# Tuning a minibinder against a Marinococcus MarR regulator

The target is a MarR family DNA-binding transcriptional regulator from Marinococcus.

Target sequence: MESDQLIHMIHQRSRTLSNTLNETLAPFGLSHAQYMIMYVLDTGGPSTQSHMRKYLQVEAPTIARTIATMERNDWIEKRPGTDRRTQIIHLTDNTKKMLPGIKARVAEAEKRSLMQLSDKDREVLHELLGKITNERSVEQ

Starting binder: SGEFLDEIAARLAELAKAGLTEQSVADVAQLFAEEAENLGNPQVAERVFDALDSYFDLLLEEGADEKIVKSGMAILEQHKADYRAKYQ

Backbone model:
């Protein structure tokens, strides 16, 4: 299999998964991108836009717009950081109450998306994806 | 709407690749504030203002020159004030 065919398939599957999650999240008024921000804040705690941008590997205007939309819709709130140039982003209390139900719906959709993969298939896939590198992800 | 906001994000990404100057940030702030105002939908205009605010905050957080970013922030704040006075 040529490298371009494999890369194209990875992109196609990534878009398919994202579309499925967007459909799953639509009843909550959320996009996949917004859910990923919630996921980062839930698992890692309050964080800055810069940290989330780097972790999620998205462009600056993209995350800035997503954060602004989530703040206007009361999914998150900004609090002053100790650095004069930073604000710390928190999930709101209402978001924390809703998040278990949202996560359950996402987990159901993810399970369906991967239903043809055995547990061993998933372990192998995870290992193989971990071998894909880029120069900007060099550990320092 | 969401498509307009996505277009703004794409254009800002292209500007960042070209390099940020005091003038280019000011021009972007002016252009997008004016476009948002011209849509005639206050909800959409406020979303654009919020997105630009968040973008400028992120630029400062990541170490952009304060003088460069503050020129755009000042233009945006003037547009927000003028827009809100017109519709208040």

Every structure and outcome here is a computed prediction, and none has been tested at the bench.

## Along the target's R65 and R72 helix

With V28I and R47E in place, the binder is predicted to outbind the starting design. Binder position 28 has no steady contact either way, and position 47 only grazes target R72 before and after. Removing a positive charge near that arginine plausibly helps, and binder G2 gains a backbone hydrogen bond to target R65, but neither swap can be credited alone. This mutant becomes the reference, the best design so far, on which new swaps are made and judged.

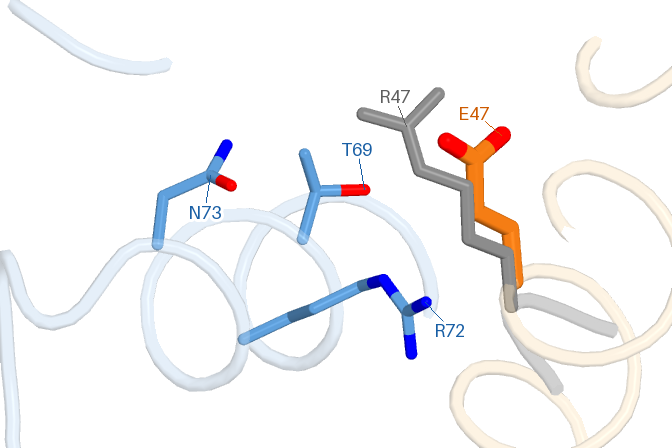
R47E beside target T69, R72 and N73, with the old side chain gray, the new one orange and target residues blue. Dashes in these pictures mark polar contacts in a single prediction; the text follows the consensus of the predictions, so the two can differ.

Here the binder swaps L5E and A64E raise predicted binding. Binder E5 still lies against target R65, as the leucine did, and adds a salt bridge, while binder G2 and D6 lose their bonds to that arginine. Binder position 64 keeps its backbone hydrogen bond to target R85. Nearby, binder E61 trades a hydrogen bond with target T48 for bonds to the backbone of target Q49 and Q87. Either region could supply the gain, and both swaps join the reference.

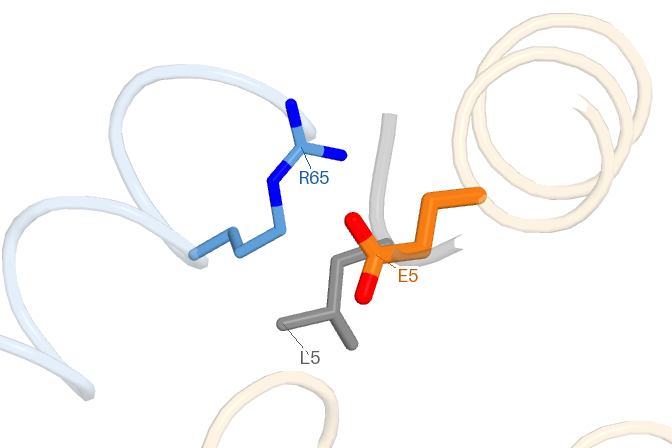
L5E beside target R65.

Honestly, the E47R and S54D mutant looks like a big step backward in the prediction. It has no reliable bound pose, so there are no new contacts to read. In the reference, binder S54 hydrogen-bonds to target Q49 and the backbone of target A64. Aspartate cannot donate a hydrogen bond as that hydroxyl does, and restoring arginine near target R72 may compound the damage.

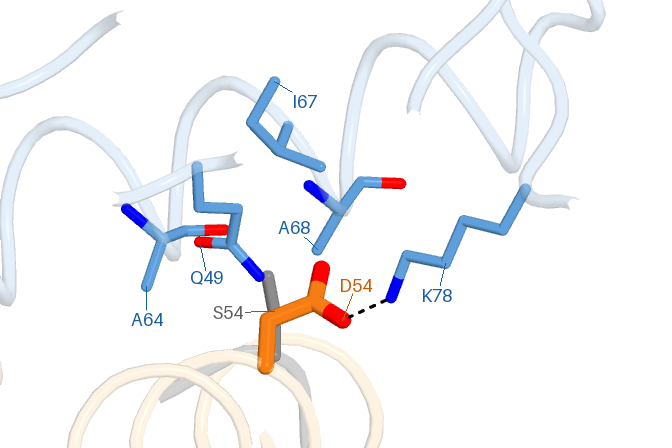
S54D among target Q49, A64, I67, A68 and K78.

## The target's R84 and R85 loop

Applied to this binder, E46Y and G63R are predicted to be detrimental to binding. Binder position 46 only brushes target R72 with either side chain. The new binder R63 presses against target R85, putting two positive charges together, and binder E61 loses its bonds to the backbone of target Q49 and Q87. Repulsion is a reasonable suspect, though it is not isolated.

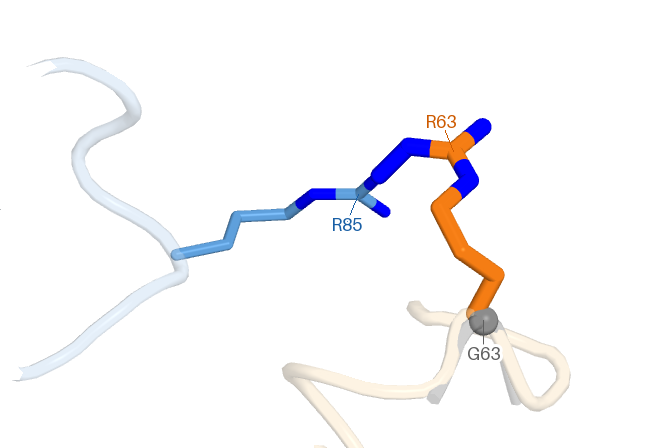
G63R beside target R85.

With Q43D and E66G in place, the modelled binder appears to underperform the reference. Binder D43 just reaches target R72, while glycine at binder position 66 deletes the salt bridge to target R84. A marginal new contact probably cannot replace that charge pair, and glycine may also loosen the binder's helix 4.

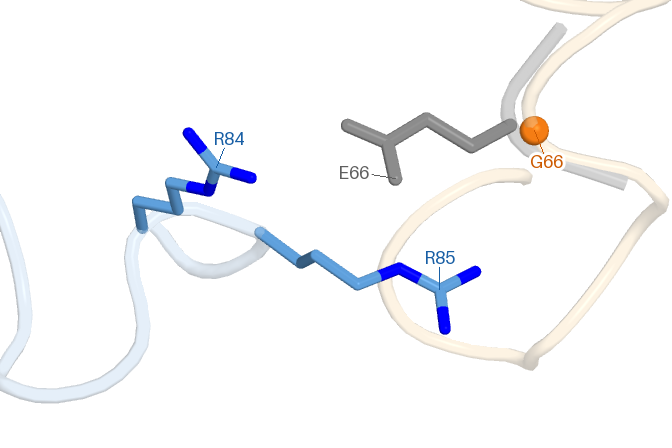
E66G beside target R84 and R85.

Here G63D and E66G lower predicted binding sharply, leaving no trustworthy pose. The acid that pairs with target R84 is missing again, and another acid near target R85 does not rescue it. Binder G63 sits in a loop and may allow a turn that other residues make poorly, which would also fit the G63R mutant.

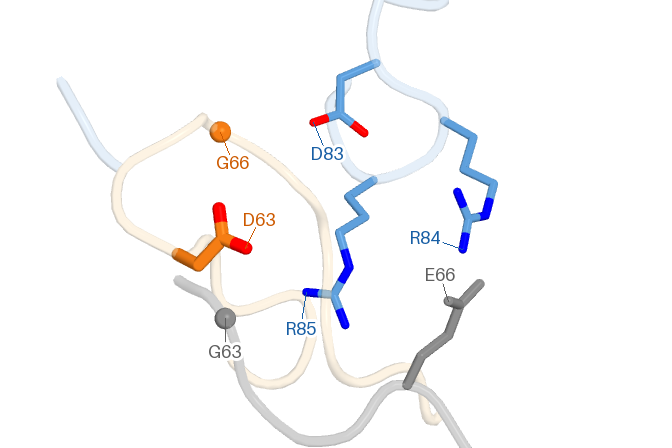
E66G and G63D near target D83, R84 and R85, with the mutant laid onto the earlier design's pose.

## The binder's helix 3 and its neighbors

Honestly, the E5L and S54D mutant looks like a step backward for predicted binding. Binder L5 gives up the salt bridge to target R65, which binder D6 picks up. This time D54 has a pose: it forms a salt bridge with target K78 but sits near the like charge of target E71. The serine's side-chain hydrogen bonds are gone, and binder D57 loses its own bridge to target K78, so the new charge pair seems merely to displace an old one.

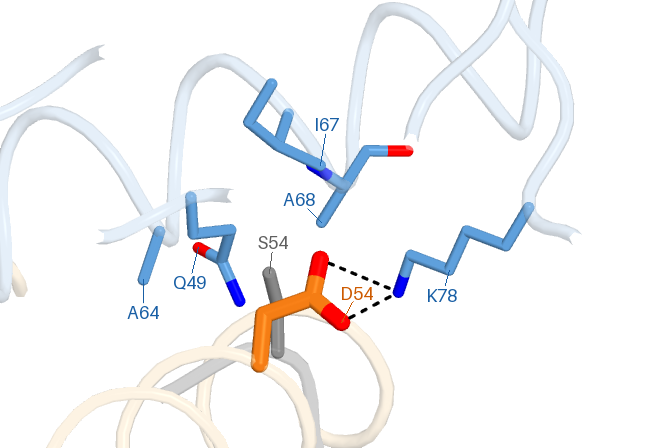
S54D with target Q49, A64, I67, A68 and K78 around it.

Applied together, A9N and L60I are predicted to be neutral for binding. Binder N9 only skims target E59 and P61. Binder I60 rests against target R85, but the backbone hydrogen bonds from binder positions 60 and 64 to that arginine disappear. Added packing may roughly offset lost bonds, and neither swap is kept.

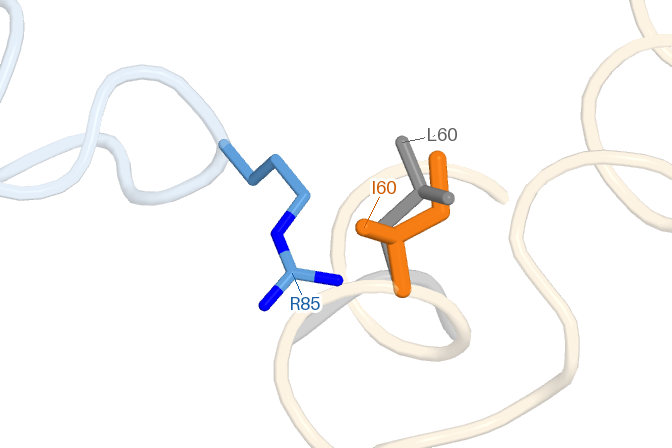
L60I beside target R85.

With A51T and E64K in place, the binder is expected to fall short of the reference. Binder T51 touches target R65 just as the alanine did. Binder K64 loses the backbone hydrogen bond to target R85, and so does binder L60. A positive charge may push this loop away from the arginine, although a cost from the bulkier threonine cannot be excluded.

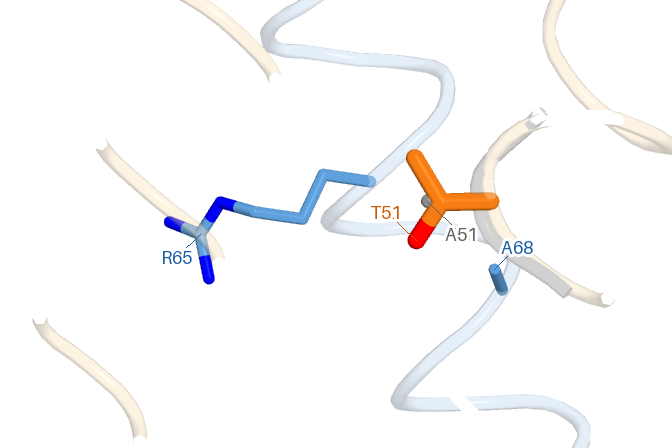
A51T beside target R65 and A68.

Here S54M and L58Y cut computed binding severely, and no dependable pose emerges. In the reference, binder S54 nestles against target A64, and binder L58, a helical turn away, fits against target Q49, S50 and A60. Both replacements are larger, and methionine lacks the hydroxyl, so crowding and lost hydrogen bonds are likely explanations.

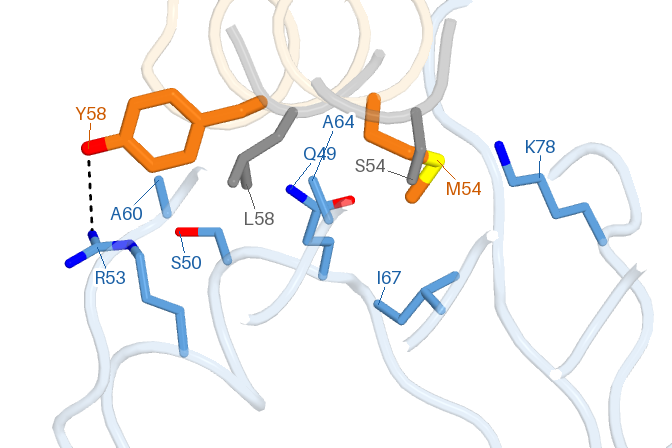
S54M and L58Y among target Q49, S50, R53, A60, A64, I67 and K78.

Honestly, the D50E and E62D mutant looks like a setback in the prediction. Binder E50 retains the salt bridge to target R72, and binder E47 gains one too. The shorter binder D62 keeps its hydrogen bond to target S50 and its salt bridge to target R53, but no longer packs against either. That lost packing may be the cost, since the charges are unchanged.

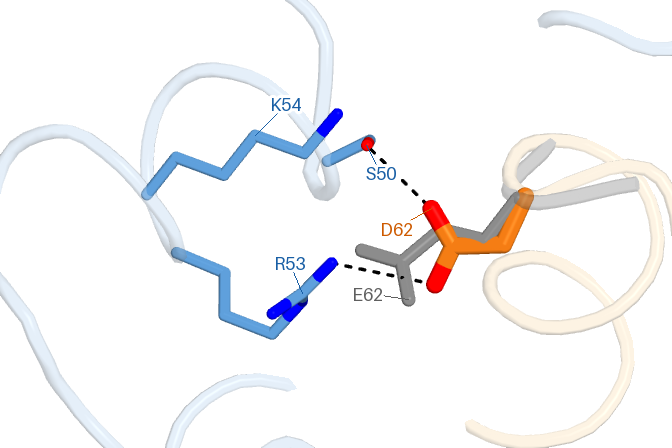
E62D beside target S50, R53 and K54.

Applied to the reference, D65E and E66L are predicted to hurt binding. Neither new side chain holds a steady contact, and the salt bridge to target R84 goes. Binder L60 and E64 also lose their backbone bonds to target R85. Leucine is comfortable in a helix, which suggests that the earlier E66G mutants suffer from missing charge and not just from flexibility.

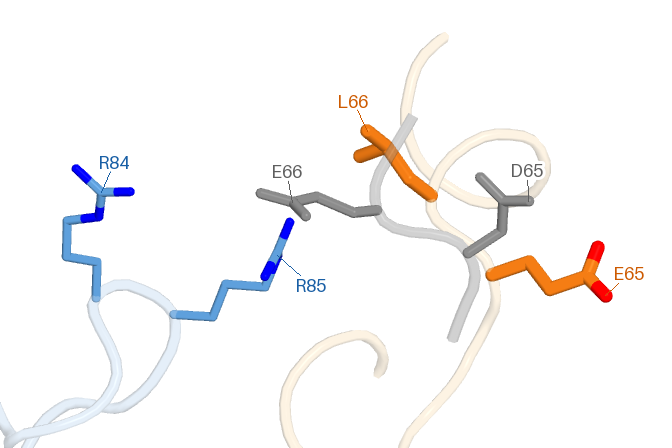
E66L and D65E near target R84 and R85.

With E46L and L58D in place, the binder is predicted to trail the reference by a wide margin and cannot be placed with confidence. Binder position 46 is peripheral, whereas L58 is well packed against the target. Putting aspartate there would probably sacrifice nonpolar contact and strip water from a charge, making it the likelier culprit.

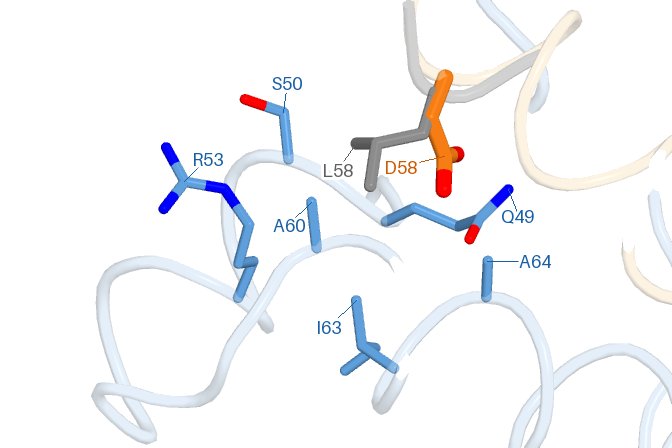
L58D among target Q49, S50, R53, A60, I63 and A64, with the mutant laid onto the earlier design's pose.

## Around target Q49 and S50

Here E61D and E66S lower modelled binding. Binder E61 hydrogen-bonds to the backbone of target Q49, S50 and Q87. The shorter D61 keeps only the S50 bond among these and turns to target T48. Reach may matter, but binder S66 also drops the salt bridge to target R84, so the two costs cannot be separated.

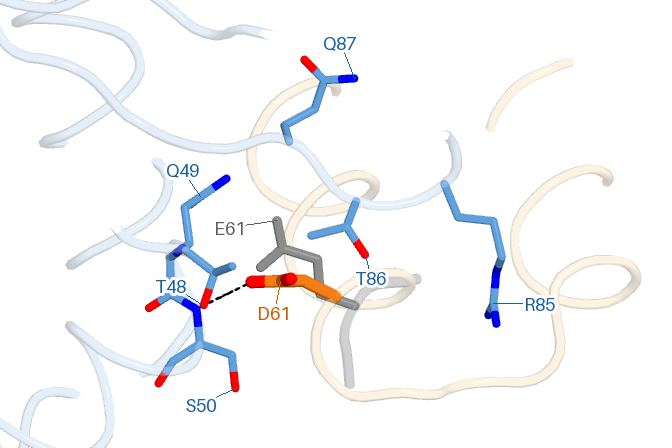
E61D among target T48, Q49, S50, R85, T86 and Q87.

Honestly, the A51I and E61I mutant looks like a major step backward, with no credible predicted complex. Isoleucine at binder position 61 cannot accept hydrogen bonds from the target backbone through its side chain. At binder position 51 it adds branched bulk where alanine meets target R65. Either swap could spoil the fit.

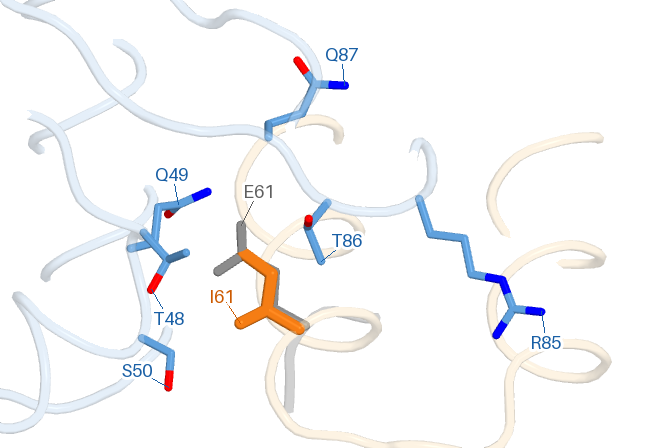
E61I among target T48, Q49, S50, R85, T86 and Q87.

Applied to this binder, S54A and E66G are predicted to be strongly detrimental. Binder A54 keeps its backbone bond to target Q49 and its contact with target A64, but the hydroxyl's hydrogen bonds vanish. Binder G66 loses the bridge to target R84, and binder Y55 slips off target A64. The drop is larger than when E66G comes with Q43D, which suggests that small size alone is not enough at position 54.

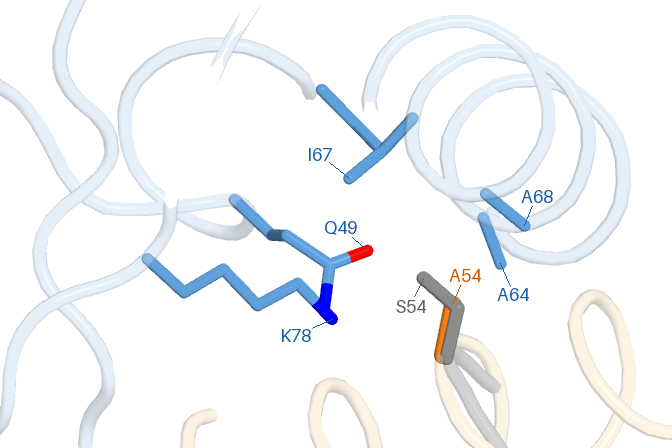
S54A among target Q49, A64, I67, A68 and K78.

## The binder's helix 1 side

With E5L and E46Y in place, the binder appears to match the reference in predicted binding, and neither swap is kept. Binder Y46 stays at the fringe of target R72. Binder L5 loses the salt bridge to target R65, but binder D6 again takes over, perhaps compensating. This tolerance points toward S54D and G63R as the harmful partners in the earlier pairings.

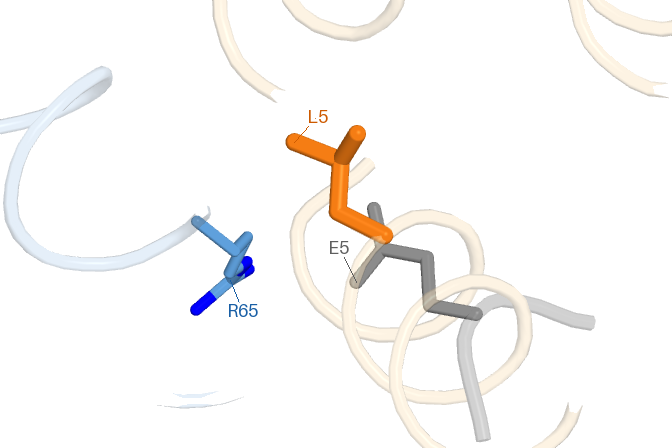
E5L beside target R65.

Here R11F and H79F raise predicted binding, and both enter the reference. Neither position, in binder helices 1 and 4, has a steady target contact before or after. Yet binder D27, Q30 and L31 from helix 2 now meet target P61, while binder L12 leaves it and binder E5 loses its bridge to target R65. The phenylalanines may repack the bundle and bring helix 2 forward, but direct contacts do not explain their effect.

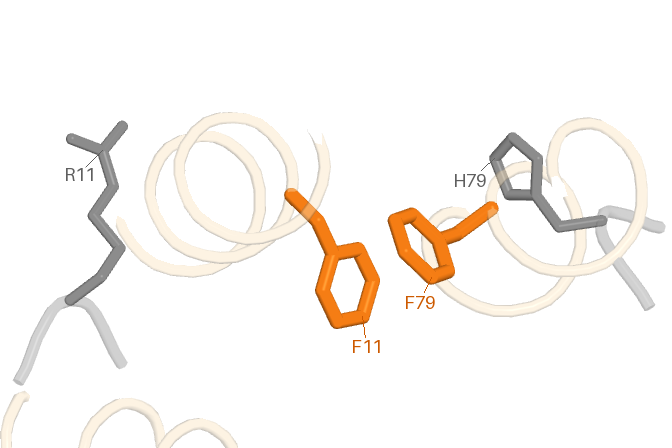
R11F and H79F, with the old binder laid onto the new pose and no target residue close enough to draw.

## What this target wants

That mutant is the best design overall. It carries L5E, R11F, V28I, R47E, A64E and H79F, has a confidently modelled interface, and is predicted to bind far better than the start.

Final binder: SGEFEDEIAAFLAELAKAGLTEQSVADIAQLFAEEAENLGNPQVAEEVFDALDSYFDLLLEEGEDEKIVKSGMAILEQFKADYRAKYQ

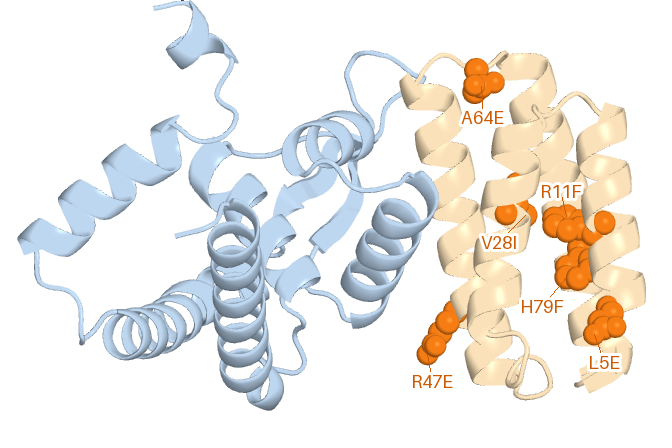
The whole final complex, with the target pale blue, the binder pale orange and side chains that differ from the start as orange spheres.

The predictions favor an interface built on the binder's helix 3. At its center they favor a small hydrogen-bond donor, S54, facing target Q49 and A64, and a nonpolar L58 against target Q49, S50 and A60. Binder Y55 covers target A60 and A64, and a small A51 lies against target R65. Full-length glutamates seem to suit binder positions 61 and 62, the first reaching the target backbone and the second target S50 and R53.

Around that center, they favor acids facing the target's basic residues: binder E47 and D50 at target R72, binder D57 at target K78, and binder E66 at the target's R84 and R85 loop. In the final pose, binder helix 2 covers target P61 and supplies E34 to pair with target R65. Phenylalanines at binder positions 11 and 79 appear to help indirectly when introduced together.

The predictions disfavor positive charge at binder positions 63 and 64, replacing G63 or S54, charge or extra bulk at 58, branching at 51, shorter acids at 61 and 62, and losing the acid at 61 or 66. Because every mutant pairs two swaps, each of these single-position preferences remains an inference.